Engineer: A phenylalanine sits in a loop of our target, amid a site rich in methionine and lysine. The target is a TfoX family protein from Sphingobacterium, and the binder is a 74-residue helical minibinder.

Target sequence: MAYNNELVNRVRERLSLEDNMEVEEKKMFSGLSFLVNGKMCINISHDNLMCRYNAELEDEVSGKKGFLPMMMKGKQLKGYCYVEPSGFQKSDDFEYWIKTCLDYNPSAKASKKKM

Starting binder: SEDERELRQFKRVVEEVAAGEEGPEHIAIKNRLLRVRSFDEAMRILEEDPSAVVLVGQAARIAEAEERARRARQ

Predicted complex (target, then binder):
Amino acid sequence: MAYNNELVNRVRERLSLEDNMEVEEKKMFSGLSFLVNGKMCINISHDNLMCRYNAELEDEVSGKKGFLPMMMKGKQLKGYCYVEPSGFQKSDDFEYWIKTCLDYNPSAKASKKKM
Amino acid sequence: SEDERELRQFKRVVEEVAAGEEGPEHIAIKNRLLRVRSFDEAMRILEEDPSAVVLVGQAARIAEAEERARRARQ
Repeated sequence: MAYNNELVNRVRERLSLEDNMEVEEKKMFSGLSFLVNGKMCINISHDNLMCRYNAELEDEVSGKKGFLPMMMKGKQLKGYCYVEPSGFQKSDDFEYWIKTCLDYNPSAKASKKKM
Repeated sequence: SEDERELRQFKRVVEEVAAGEEGPEHIAIKNRLLRVRSFDEAMRILEEDPSAVVLVGQAARIAEAEERARRARQ
């Protein structure tokens, strides 16, 4: 098993409190993705969150406890990060990451397999 | 070259992380990444298909860890 089911349940429960959202869960390689209104929003990878965020918020987001930049060949893929458990241990911190991802989601690009 | 070696390592890890994935969408993402000729091409795929980021993110972390271990032995 490549992802923490307790964390998946925690995210699922939190998203269920939102009104007027369509939420789909999809296994994605060794993780689990939450798609919100047809767009990838939050993933769980092992014990980490993987978050999509507004890249213009990089300075704020990169300063948060538990933030891990997503890097490929020394280049950061801004707008995506991992968050280690220390970054969402407290409920206020967990809420921050959920809201950060949800705030970006209306602007997010959908996966190609629409229609 | 060193870039070519690193790209081959990345692709090997992509194949390992995606091993056992049988859905057509997942296979297509894997195969698209295995065909890139540079990391710039891989970056463009991520911009076009956010679902590829899940696979790439995992593969990149593994490849970086392997590279650190290799350099520490030298």

Analyst: That phenylalanine is F29, surrounded by binder residues A18, E21, H26, I29, V54 and L55. The binder's helices 1 and 3 meet target M72 and K73, while helix 4 lies against the target's strands. All structures and binding effects here are computed and would need confirming by experiment. Each mutant is compared with its parent, the best design so far.

Engineer: What's the likely effect of F10I with A18M?

Analyst: Likely a large loss in binding. In helix 1, the smaller isoleucine gives up F10's contact with target M72. M18 still touches target F29, but binder I29 no longer does. Either substitution could be responsible.

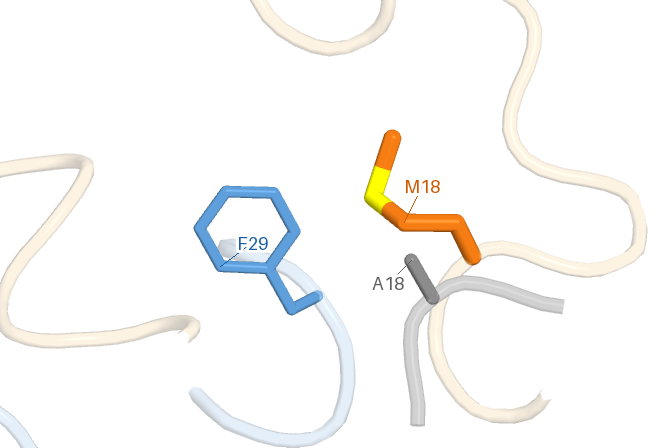
A18M beside target F29, with the old side chain gray, the new one orange and the target blue. The close-ups each come from a single predicted structure, whose polar contacts are dashed; the description keeps to bonds found in a majority of the models.

Engineer: Say we engineer in E47S and L55A. Gain, loss, or no real change?

Analyst: A large predicted loss. Position 47, in helix 3, only grazes the target either way. A55 still meets target F29, though with less hydrophobic surface than leucine, and binder D3 and E6 lose their salt bridges to target K73.

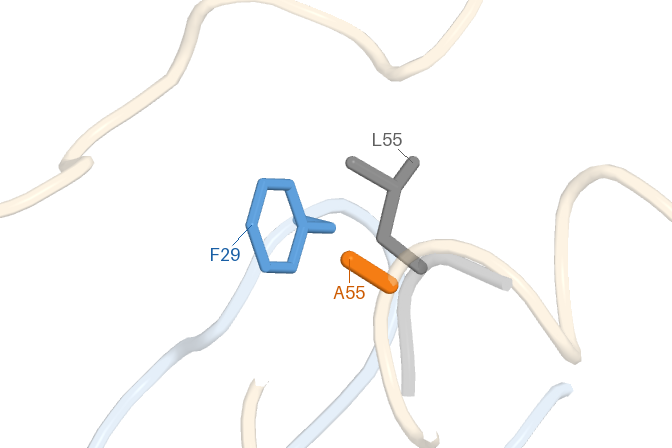
L55A beside target F29.

Engineer: Does E25H with M43R sacrifice predicted binding strength?

Analyst: No, predicted strength improves. In helix 2, H25 replaces a salt bridge to target K26 with a hydrogen bond and touches target M115. In helix 3, R43 leaves target L77 but lies against M72 and K75, hydrogen-bonding to the M72 backbone. That bond may offset the like charge of K75. Both substitutions carry forward.

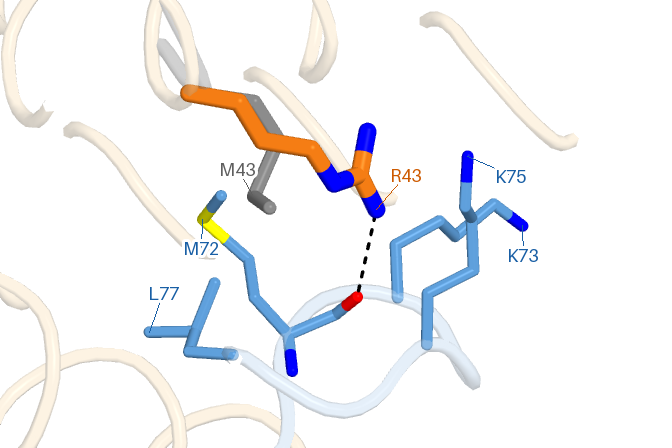
M43R with target M72, K73, K75 and L77.

Engineer: Does H26L with Q58K give better modelled affinity than the parent has?

Analyst: Yes, better modelled affinity, making this the new parent. L26 drops a hydrogen bond to the target's K27 backbone but stays against M28 and F29, suitably nonpolar neighbours. K58 keeps its backbone bond to target Y82 and adds hydrogen bonds to the backbone of F29 and S30, plausibly securing that loop.

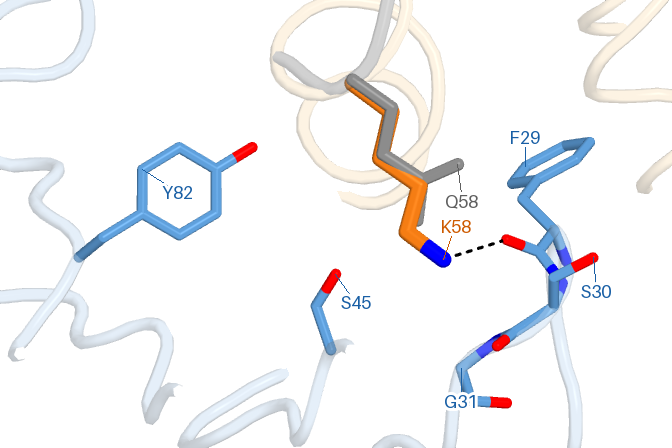
Q58K with target F29, S30, S45 and Y82.

Engineer: Characterise the binding outcome of E6T with E48K.

Analyst: Essentially unchanged binding is predicted, so the parent stays. T6 trades a salt bridge to target K73 for a hydrogen bond, which may be an adequate replacement. Position 48 remains at the fringe with either charge.

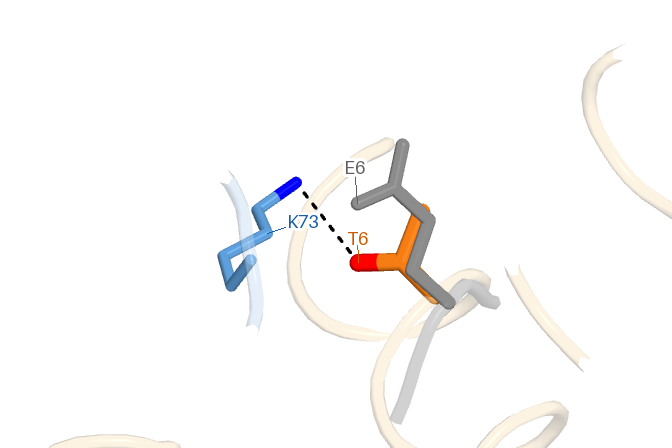
E6T beside target K73.

Engineer: Do V53I, L55W and G57I confer improved recognition of the target?

Analyst: No, predicted recognition worsens sharply. All add bulk to helix 4. I53 gains target M50 and L77, and W55 stays on F29, but I57 meets target M72 and L77 while losing glycine's backbone bond to Y82. Binder A18 and I29 leave target F29, suggesting the bulk shifts the fit.

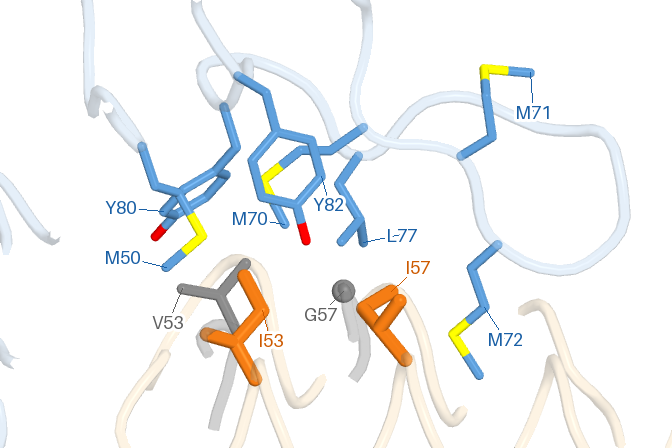
V53I and G57I with target M50, M70, M72, L77, Y80 and Y82.

Engineer: What's the likely effect of H25E, R43W and D49N?

Analyst: Likely no real change, and none is kept. Positions 25, 43 and 49 all lose hydrogen bonds, but the broad W43 ring covers target M72, K75 and L77, perhaps compensating. Binder I29 leaves target F29 here too, so losing that contact need not be costly.

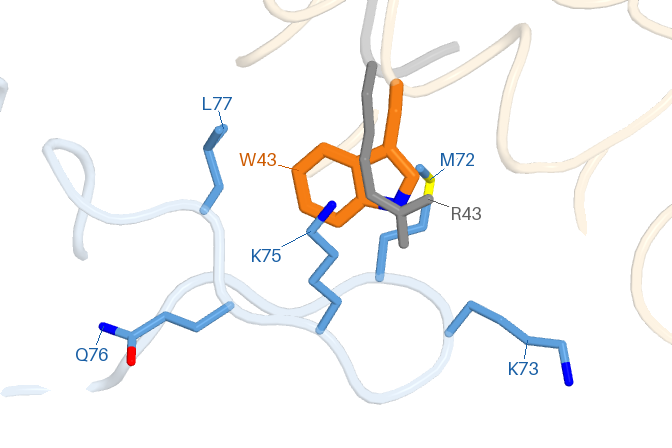
R43W with target M72, K75 and L77.

Engineer: Say we introduce H25Q, V53Y and L55M. Gain, loss, or no real change?

Analyst: A large computed loss. Q25 lets go of target K26 and K112. Y53 exchanges target M70 for M40 and R52, while M55 stays on F29. Since the previous mutant does without H25, I suspect the helix 4 substitutions more.

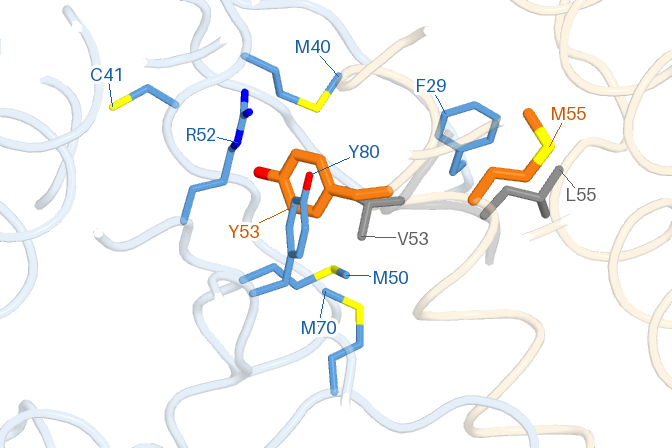
V53Y and L55M with target F29, M40, R52, M70 and Y80.

Engineer: Do E22T, G23E and S51F sacrifice expected binding strength?

Analyst: No, expected strength improves, and all three enter the parent. In helix 4, serine touches target M28 and S111, whereas F51 also reaches K26, L35 and M40, apparently filling a largely hydrophobic patch. In the binder's loop, E23 gains a salt bridge to target K26, and T22 makes no lasting contact. The ring and the charge may both contribute.

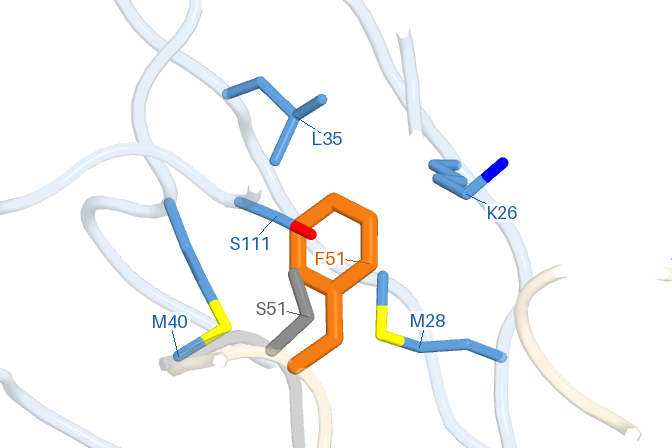
S51F with target K26, M28, L35, M40 and S111.

Engineer: Does I29Q with E47N give better predicted affinity than the parent has?

Analyst: No, far poorer predicted affinity, with no reliable placement on the target, so the new contacts are unknown. In the parent, I29 touches target F29 and the E47 backbone bonds to target K109. A polar glutamine may suit that aromatic ring poorly.

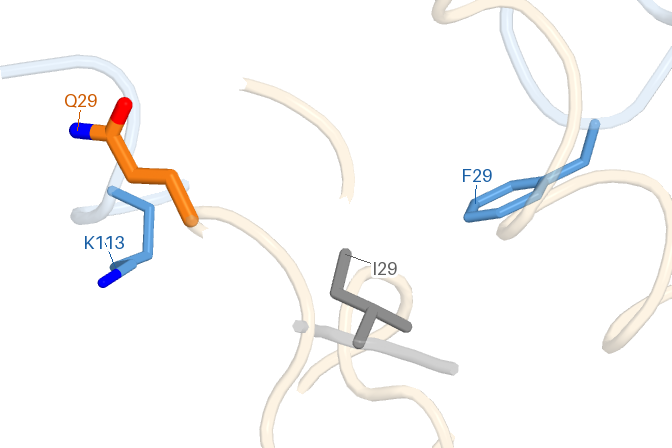
I29Q, overlaid on the parent's pose, with target F29 and K113.

Engineer: Characterise the binding outcome of E21L with G57L.

Analyst: Severely impaired binding is predicted, and the bound arrangement is uncertain. Leucine's side chain cannot replace E21's hydrogen bond to the target's F29 backbone. It may also crowd position 57, where glycine brings the backbone close to target Y82.

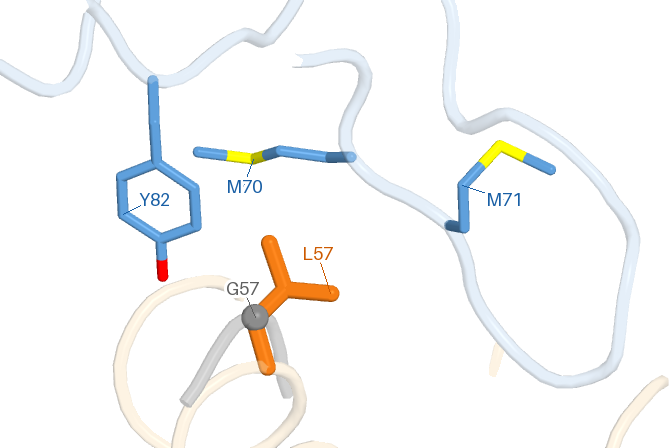
G57L with target M70, M71 and Y82.

Engineer: Does D3K with A18I confer improved recognition?

Analyst: No, modelled recognition worsens. Reversing the charge at position 3 removes its salt bridge to target K73. The branched I18 touches target F29, but binder E21 and I29 stop resting against it, which could reflect crowding.

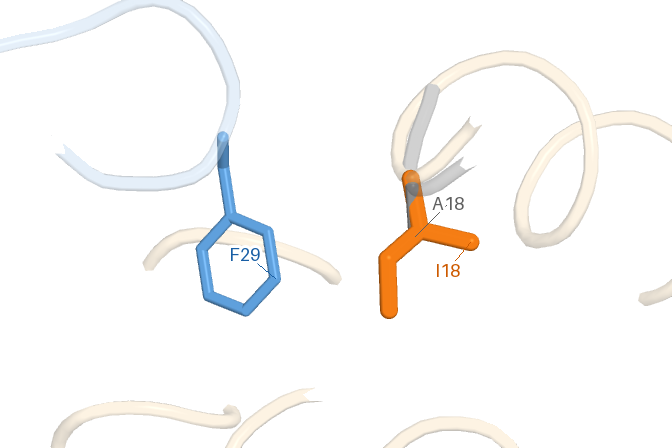
A18I beside target F29.

Engineer: What's the likely effect of F51E with V54K?

Analyst: Likely a loss in binding. E51 gains a salt bridge to target K26 but leaves L35, while K54 hydrogen-bonds to target S33 but leaves F29. Binder G57 loses its bond to target Y82, and K58 its bonds to the F29 loop. Charges seem a poor exchange for nonpolar packing here.

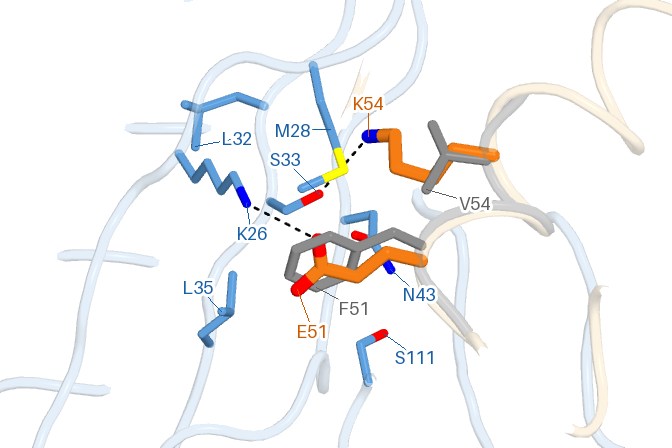
F51E and V54K with target K26, M28, S33, L35 and S111.

Engineer: Say we make F10Y, V54Q and L55F. Gain, loss, or no real change?

Analyst: A large predicted loss. Y10 retains target M72. Q54 bonds to target S33 but abandons F29, M40 and M50, and binder F55, L26 and I29 also come away from F29. That unravelling around the ring is the likeliest explanation.

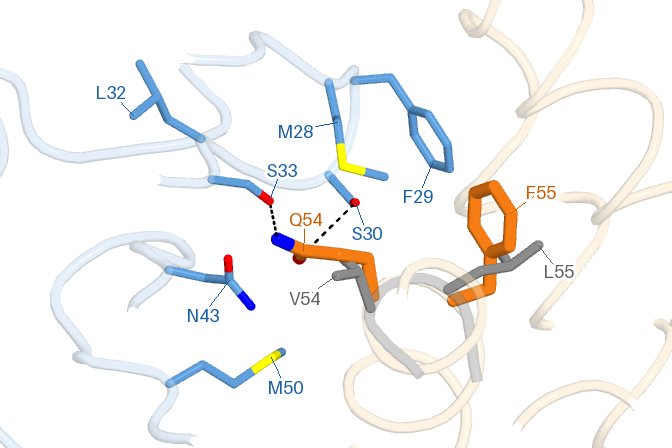
V54Q and L55F with target M28, F29, S33, N43 and M50.

Engineer: Does L46W with E47H sacrifice computed binding strength?

Analyst: No, computed strength is about preserved, and the parent stays. From helix 3, W46 extends beyond target L77 to M70, M71 and M72, while H47 loses the backbone bond to target K109. The effects may cancel, or both may be small.

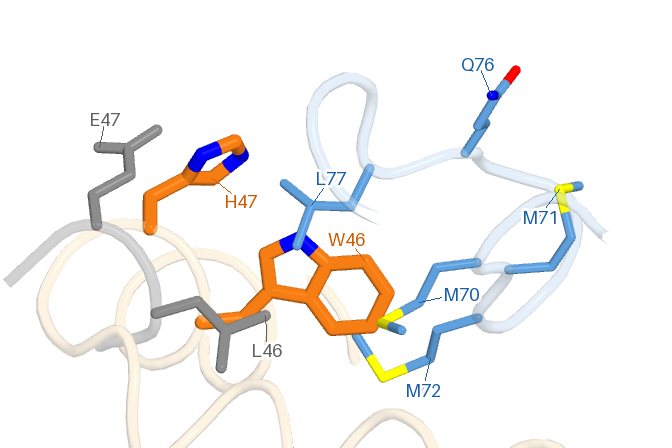
L46W and E47H with target M70, M71, M72 and L77.

Engineer: Does R43K with L55M give better expected affinity than the parent has?

Analyst: No, poorer expected affinity. K43 keeps the positive charge but only brushes target M72, without arginine's backbone bond or tryptophan's broad packing. M55 still meets target F29, though its different shape could also matter.

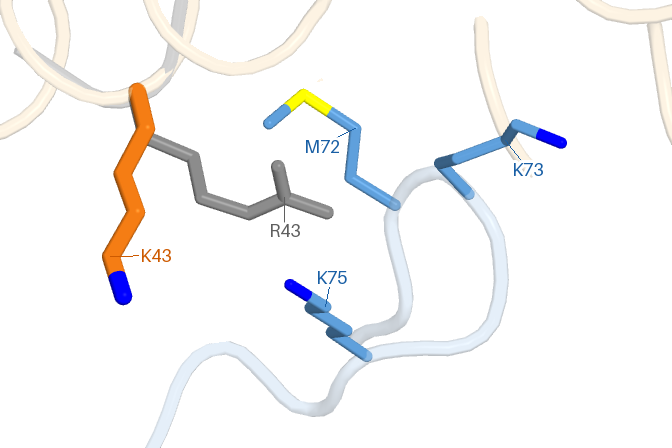
R43K with target M72, K73 and K75.

Engineer: Characterise the binding outcome of E21R, D49N and L55F.

Analyst: Greatly impaired binding is predicted, without a trustworthy bound structure. In the parent, E21 and L55 flank target F29, and D49 bonds to target S111. D49N appears in an earlier neutral mutant, so the substitutions beside F29 are likelier causes.

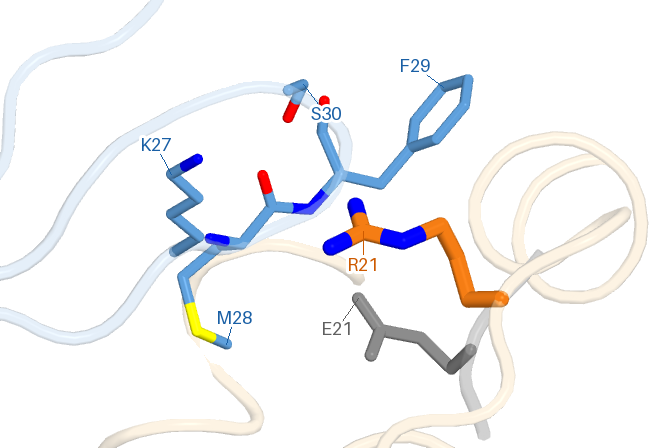
E21R with target K27, M28, F29 and S30.

Engineer: Do A18E, E21S and I29T confer improved recognition?

Analyst: No, predicted recognition is far worse, and no dependable docking emerges. All three parent residues touch target F29. Adding charge at 18, shortening 21 and making 29 polar plausibly dismantles the ring's pocket.

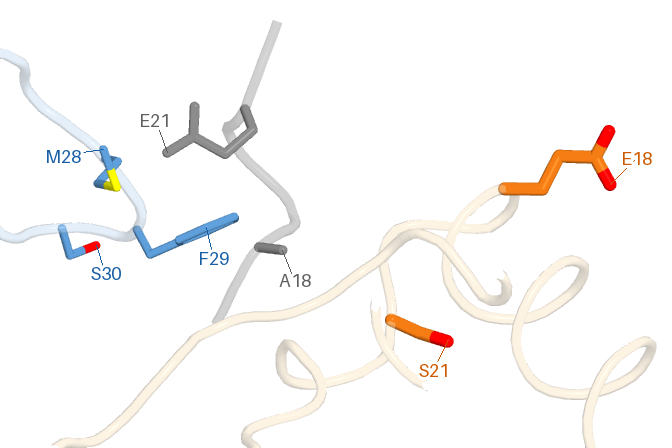
A18E and E21S, overlaid on the parent's pose, with target M28, F29 and S30.

Engineer: Which design comes out best overall?

Analyst: The one carrying E22T, G23E, E25H, H26L, M43R, S51F and Q58K. It is predicted to bind far better than the start, with a confidently modelled interface.

Final binder: SEDERELRQFKRVVEEVAAGETEPHLIAIKNRLLRVRSFDEARRILEEDPFAVVLVGKAARIAEAEERARRARQ

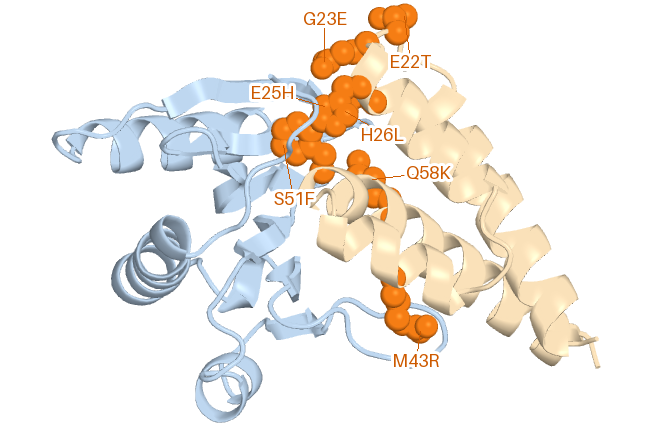
The final complex, with the target pale blue, the binder pale orange and side chains that differ from the start as orange spheres.

Engineer: So what does this target want from a binder?

Analyst: Every mutant combines substitutions, so individual preferences are inferences. The predictions favor a snug pocket around target F29: small A18, aliphatic L26, I29, V54 and L55, and the longer E21 and K58 hydrogen-bonding to the target loop's backbone. Against the target's strands, they favor an aromatic at binder position 51, compact valine at 53 and glycine at 57.

Target M72 takes hydrophobic cover from binder F10 and F39, and position 43 does well with arginine, with tryptophan apparently tolerated. At the rim, the favored design pairs acidic D3 and E23 with target K73 and K26. Binder positions 6, 46 and 48 look more forgiving.

The predictions argue against enlarging binder positions 18, 53 or 57, putting polar groups at 29 or 54, and replacing E21 or L55. Around target F29, they favor a close fit over a bigger side chain.